The target is a DUF3846 domain-containing protein from Bacteroidales.

Target sequence: MKIKVTFSDGSRRVLKAPSELQKIDKNREAIFVMNNGEVYTGYCDGDVDEEDDFCIMGTLHGIGLPFNRLLGWCYTTNKKI

Starting antibody Fv, with heavy chain (HC) and light chain (LC) each numbered sequentially: VH: EVQLVQSGAEVKKPGASVKVSCKASGYSFTKSLFHWVRQAPGQGLEWIGGIDLEYGVAFYRRKFQGRVTMTADTSTSTVYMELSSLRSEDTAVYYCARGGEGTNYIAYWGQGTLVTVSS VL: DVQVTQSPSSLSASVGDRVTITCRSSESSGSVKIDYKISWYLHKPGKAPQLLIYENSKRASGVPDRFSGSGSGTDFTLTISSLQPEDFATYYCQQFAPTESTFGQGTKVEIK

Predicted complex (target, then binder):
């Protein structure tokens, strides 16, 4: 069973597993939920480096996050044409 | 029927490495998440890490990161855990374990492998 | 980091007693409420652990209905409605996350 979360606006999402990260579409904005409930939004190419980090790109710079703390992720919206 | 059969007991010296095997049978091996859990004498259960065979991704508890490697051999339906730089506190029974299909809990356990680290 | 605390650490009981064991996960500091799943295991010396309850309240196949689980959020319980001789064991809760799982420290249920 996949992890379900409730966002502060009351919306509920079923998260994709961290192991699916390698299949993320780098051109789609996604939400990343950490195991402490922190949320990050941005773009990811699915790469996990040798220090077990993945990178989320937003605007001008990226944020490195520990992959072993990723609870799950989902796209912010359905794919657009 | 799911069965997990582990390799036999090991005696090691401090600083050595140990590689425990776990042969799975009963249904699809490559769609499975496998876990490794240990119990030291007088202690509780401790999750070490797991390997998601569908995506080929391993996850390790932080305290073991750098010392543990989890791998699999699909041709023999076997998962492995290798723990390096052994210390006396690594003496424990090591269990391989498997979730039910599509689940996030442990449903099936191997018989355990005693690893003894002594000088 | 996710932490899971069980209580009590041990208890003494007689056959036929109602036993309740609790499991508490650490509260998240983030803005998202996570629907954590707790599982419960029975463990006897010399044997592999046995799954009792999964997804907070669902009994595993072959588990007697005297075992029940409840709770959500951060507080979870395992209840044994009428303790049997085979139920003297150590019980563990586990909070599963895909990249990090945590067992409680265990609750030893001993004969009085």
């Amino acid at each position: 069973m996949k992890i379900k979360v409730t966002f502060s606006d009351g919306s509920r999402r079923v998260l994709k597993a961290p192991s699916e990260l390698q299949k993320i579409d780098k051109n789609r904005e996604a939400i990343f939920v950490m195991n402490n409930g922190e949320v990050y939004t941005g773009y990811c190419d699915g790469d996990v480096d040798e220090e077990d980090d993945f990178c989320i790109m937003g605007t001008l710079h990226g944020i490195g996050l520990p992959f072993n703390r990723l609870l799950g992720w989902c796209y912010t919206t359905n794919k657009k044409i | 029927e799911v069965q997990l059969v582990q390799s036999g007991a090991e005696v090691k010296k401090p600083g050595a490495s140990v590689k425990v095997s776990c042969k799975a049978s009963g249904y699809s091996f490559t769609k499975s998440l496998f876990h490794w859990v240990r119990q030291a004498p007088g202690q509780g259960l401790e999750w070490i890490g797991g390997i998601d065979l569908e995506y080929g991704v391993a996850f390790y508890r932080r305290k073991f990161q750098g010392r543990v490697t989890m791998t699999a051999d699909t041709s023999t339906s076997t998962v492995y855990m290798e723990l390096s730089s052994l210390r006396s506190e690594d003496t424990a029974v090591y269990y391989c374990a498997r979730g039910g299909e599509g689940t996030n809990y442990i449903a099936y356990w191997g018989q355990g492998t005693l690893v003894t680290v002594s000088s | 980091d996710v932490q899971v605390t069980q209580s009590p650490s041990s208890l003494s009981a007689s056959v036929g007693d109602r036993v309740t064991i609790t499991c508490r996960s650490s509260e998240s500091s983030g803005s998202v409420k996570i629907d954590y799943k707790i599982s419960w295991y029975l463990h006897k010396p010399g044997k592999a652990p046995q799954l009792l309850i999964y997804e907070n309240s669902k009994r595993a196949s072959g588990v007697p209905d005297r075992f029940s689980g409840s709770g959500s959020g951060t507080d979870f319980t395992l209840t044994i409605s009428s303790l049997q001789p085979e139920d003297f064991a150590t019980y563990y809760c586990q909070q599963f996350a895909p990249t990090e799982s945590t067992f409680g420290q265990g609750t030893k249920v001993e004969i009085k």

All structures and binding changes here come from a computational model, and none is measured.

The first variant is HC F59L, and after this mutation the predicted affinity is about the same. HC Phe59, in CDR-H2, rests against the target's Pro18, Ser19 and Phe67, while leucine reaches only Phe67. A smaller hydrophobic side chain seems to be enough here, but it offers no advantage. The starting design remains the incumbent, the best design so far and the base for the next mutation.

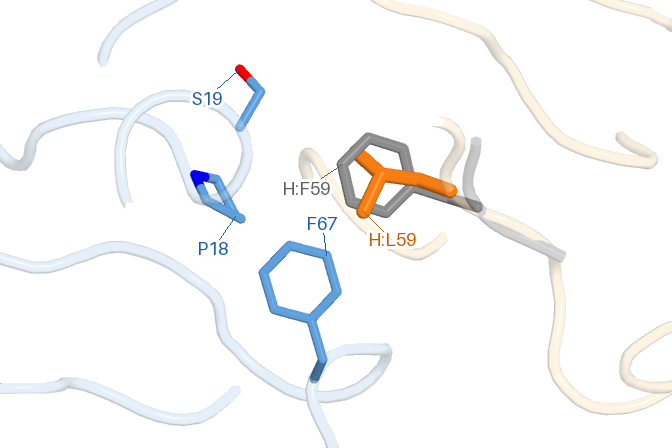
HC F59L, with the old side chain in gray, the new one in orange, and target residues Pro18, Ser19 and Phe67 in blue. In every panel, a dashed line is a polar contact in that particular model; some don't hold up in repeat predictions, and the text doesn't count them.

Next comes LC K37I, and the modelled affinity improves. LC Lys37, in CDR-L1, has no consistent partner on the target, whereas isoleucine settles against the target's Ile3. Pairing two nonpolar side chains probably outweighs the hydrogen bonds that LC Tyr36 and LC Glu100 lose with target Asn35. This variant becomes the incumbent.

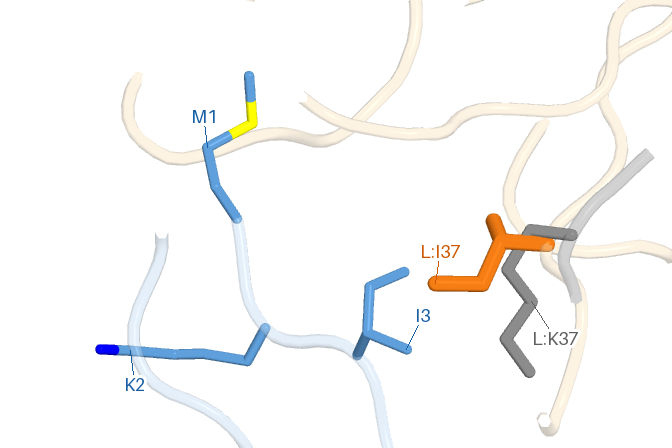
LC K37I beside target residues Met1, Lys2 and Ile3.

Adding HC F59E is expected to make binding far weaker. The model cannot place this variant on the target with confidence, so there are no new contacts to inspect. Since phenylalanine and leucine both suit the position, a likely cause is the cost of burying a charge beside the target's Pro18 and Phe67. The incumbent keeps its phenylalanine.

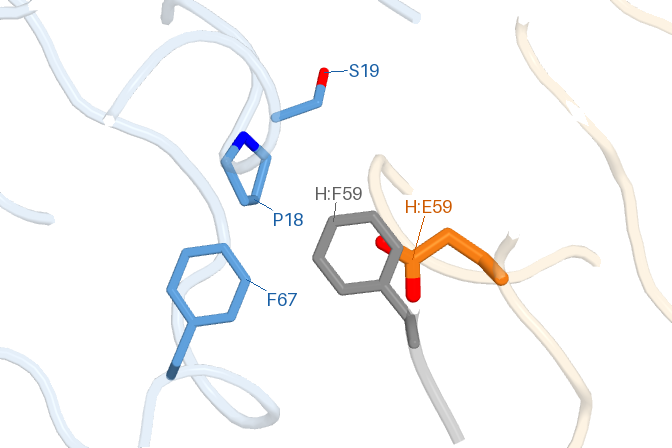
HC F59E with target residues Pro18, Ser19 and Phe67.

In the modelled complex, the HC Y55H variant binds about as favorably as the incumbent. The CDR-H2 tyrosine lies across target Ser19, Glu20, Gln22 and Lys23. Histidine covers only Ser19 and Glu20, but keeps the backbone hydrogen bond to Gln22 and adds a hydrogen bond to Ser19. Elsewhere, LC Glu100 gains a salt bridge with target Arg69, and LC Val2 loses touch with target Asn35. The gains and losses appear to cancel, and tyrosine stays.

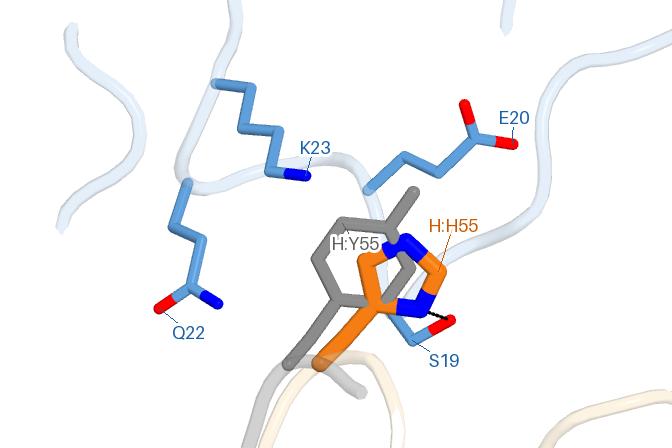
HC Y55H beside target residues Ser19, Glu20, Gln22 and Lys23.

Introducing HC N104I lowers the predicted affinity. This CDR-H3 position trades a contact with target Met1 for one with Ile3, and HC Tyr55 no longer leans on target Gln22. Polar asparagine may be the better neighbor for the target's amino terminus, and with LC Ile37 already against Ile3, another isoleucine may add little. The mutation is dropped.

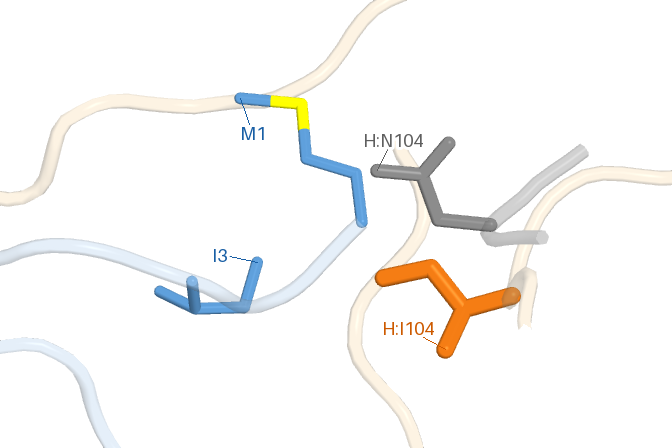
HC N104I with target residues Met1 and Ile3.

The next mutation is LC D35E, and the computed affinity rises. In this CDR-L1 position, aspartate and glutamate both lie against target Lys4, hydrogen bond with it backbone to backbone, and form a salt bridge with target Arg12. The only addition is between LC Ile37 and target Met1, so the contacts do not clearly explain the gain. Perhaps the longer side chain reaches Arg12 more comfortably. LC Glu35 joins LC Ile37 in the incumbent.

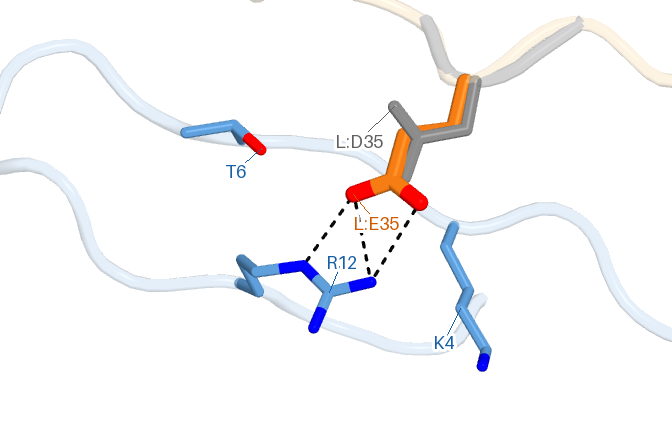
LC D35E beside target residues Lys4, Thr6 and Arg12.

Adding LC V32A is predicted to tighten binding. The valine, also in CDR-L1, touches target Val5, Phe7, Gly37 and Val39. Alanine retains only Phe7 and Gly37, along with the backbone hydrogen bond to Gly37. Losing contacts does not itself explain an improvement, but branched valine may crowd a spot where a methyl group lets the loop sit more easily. The mutation is carried forward.

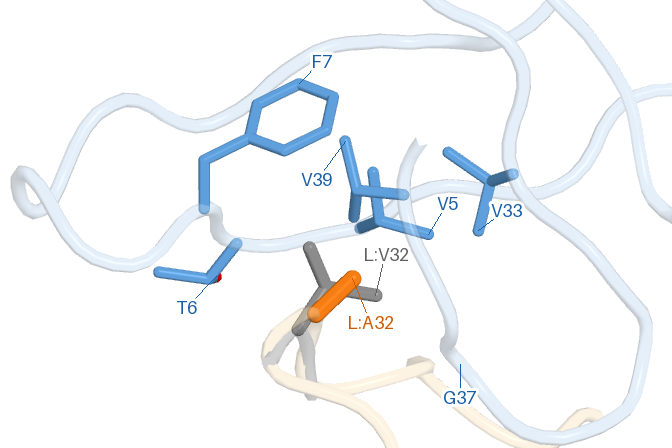
LC V32A among target residues Val5, Phe7, Val33, Gly37 and Val39.

In the model, the LC S28Q variant binds about as well as the incumbent. The CDR-L1 serine sits against target Asn36, while glutamine only grazes Asn35, Asn36 and Gly37. The longer side chain finds no firm partner, and the serine contact seems to matter little. The incumbent is unchanged.

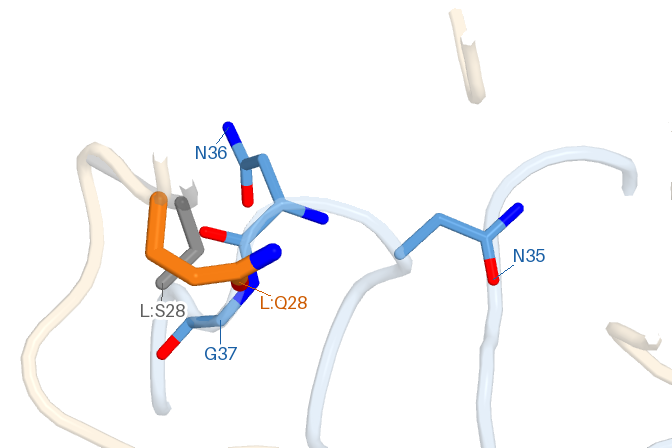
LC S28Q near target residues Asn35, Asn36 and Gly37.

Introducing LC A97L raises the predicted affinity. Alanine at this CDR-L3 position hardly reaches target Asn35 and Leu71, but leucine extends far enough to rest against Asn35. It probably fills spare room at the interface, since even a polar residue offers a surface for close packing. This variant takes over as the incumbent.

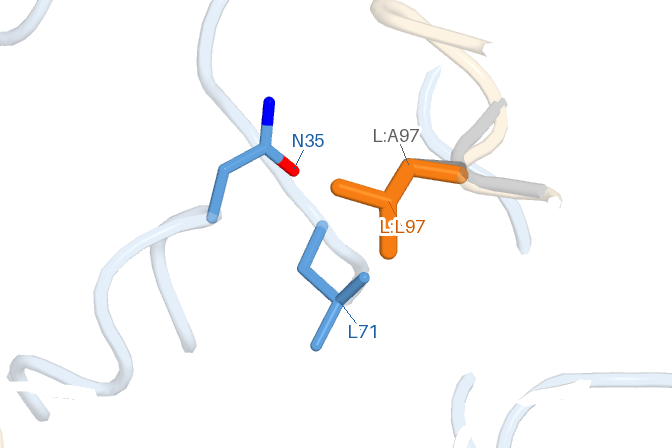
LC A97L with target residues Asn35 and Leu71.

After HC Y55H is tried again, now on the updated incumbent, the computed affinity is about the same. As before, histidine gives up packing with target Gln22 and Lys23 and gains a hydrogen bond to Ser19. This time LC Ser28 also comes into contact with target Asn36. The intervening LC mutations do not seem to alter the trade, and tyrosine is retained.

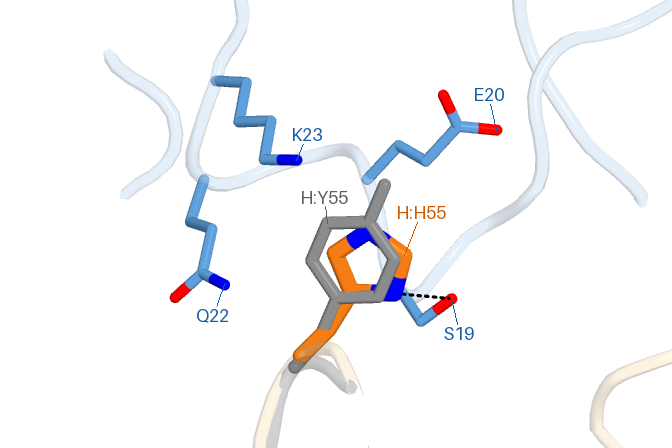
HC Y55H with target residues Ser19, Glu20, Gln22 and Lys23.

Next is LC G30H, and the modelled affinity falls sharply. LC Gly30 forms a backbone hydrogen bond with the backbone of target Asn36, while histidine makes no lasting contact. The interface also rearranges: LC Ser31 picks up target Ser8 and Val39, and LC Phe96 moves from target Ile3 to Met1. Glycine probably allows a close approach or a backbone shape in CDR-L1 that a bulky residue cannot match. The incumbent keeps it.

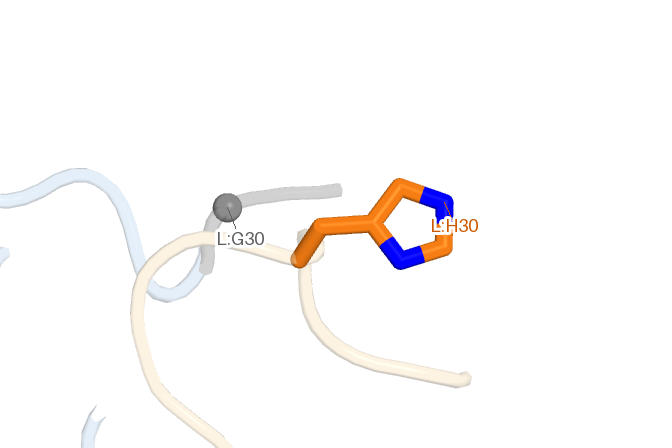
LC G30H, with the earlier binder laid onto the new pose and no target residue close enough to draw.

Adding HC T30S is expected to make little difference to binding. Neither threonine nor serine at this CDR-H1 position holds a contact with the target, so removing a methyl group plausibly leaves the interface alone. The mutation is not kept.

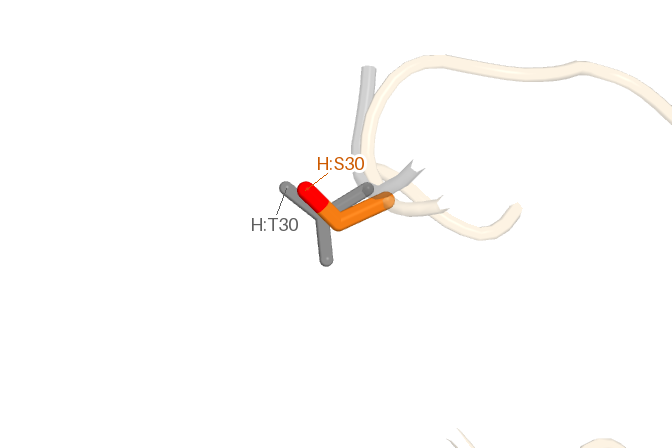
HC T30S, with no target residue near enough to show.

The LC A32S variant is modelled as binding far less favorably than the incumbent. Alanine nestles against target Phe7 and Gly37, but with serine no reliable bound arrangement emerges. Size alone is an unlikely cause, because the larger valine is accommodated. More probably, a hydroxyl is costly to bury in this largely nonpolar spot. Alanine stays.

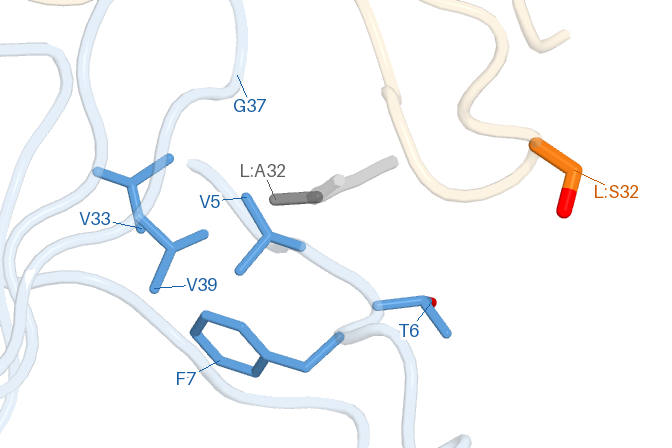
LC A32S laid onto the earlier design's pose, among target residues Val5, Phe7, Val33, Gly37 and Val39.

Introducing LC E35M greatly lowers the predicted affinity. Glutamate pairs with the backbone of target Lys4 and the charge of Arg12, while the methionine variant's placement is too uncertain to assign contacts. Both acidic residues tried here form the salt bridge and methionine cannot, which suggests that the negative charge matters. The incumbent keeps glutamate.

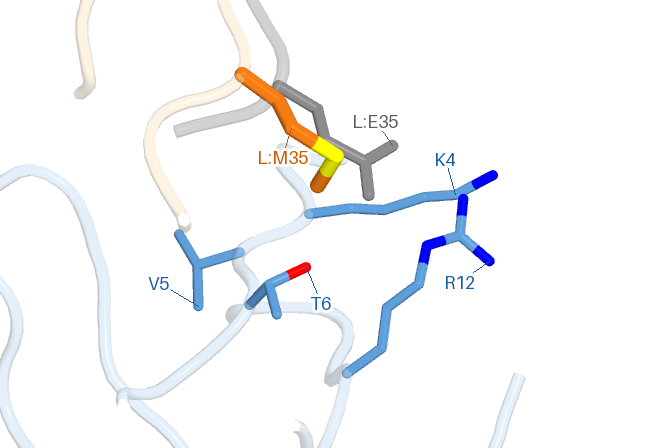
LC E35M laid onto the earlier design's pose, beside target residues Lys4, Val5, Thr6 and Arg12.

With LC S28T, the computed affinity holds roughly steady. In the current incumbent, serine only brushes target Asn36 and Gly37. Threonine sits against Asn36 and hydrogen bonds to its backbone, yet brings no clear benefit, perhaps because that bond merely replaces one with water. Serine remains.

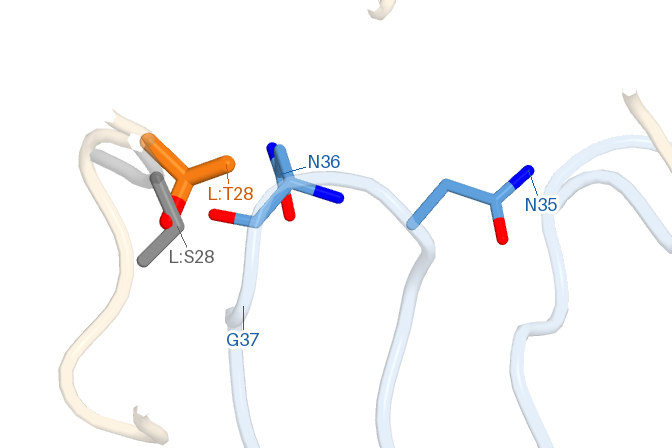
LC S28T near target residues Asn35, Asn36 and Gly37.

The best design overall carries LC V32A, D35E, K37I and A97L, with the HC unchanged. It is predicted to bind far better than the starting design, and its interface is modelled with confidence.

Final sequence: VH: EVQLVQSGAEVKKPGASVKVSCKASGYSFTKSLFHWVRQAPGQGLEWIGGIDLEYGVAFYRRKFQGRVTMTADTSTSTVYMELSSLRSEDTAVYYCARGGEGTNYIAYWGQGTLVTVSS VL: DVQVTQSPSSLSASVGDRVTITCRSSESSGSAKIEYIISWYLHKPGKAPQLLIYENSKRASGVPDRFSGSGSGTDFTLTISSLQPEDFATYYCQQFLPTESTFGQGTKVEIK

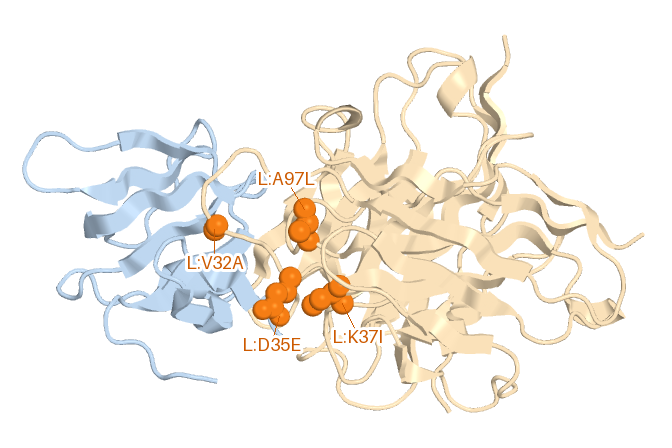
The final complex, with the target in pale blue, the binder in pale orange, and side chains that differ from the start as orange spheres.

Against this target, the predictions favor a CDR-L1 that hydrogen bonds backbone to backbone with target Lys4, Thr6, Asn36 and Gly37. That loop does best with glycine at LC 30, small nonpolar alanine at LC 32 against target Phe7, an acid at LC 35 facing target Arg12 (glutamate over aspartate), and hydrophobic isoleucine at LC 37 against target Ile3. In CDR-L3, they favor the bulk of leucine at LC 97 against target Asn35. Its neighbors LC Pro98 and Thr99 also line the interface, though no variant tests them.

On the HC, CDR-H2 covers the target's helix around Ser19 and the nearby Phe67. The predictions accept a hydrophobic phenylalanine or leucine at HC 59 and either tyrosine or histidine at HC 55, and in CDR-H3 they prefer asparagine to isoleucine at HC 104. The swaps tried at LC 28 and HC 30 matter little. The changes to avoid most, for predicted binding, are a negative charge at HC 59, bulk at LC 30, a hydroxyl at LC 32 and loss of the acid at LC 35.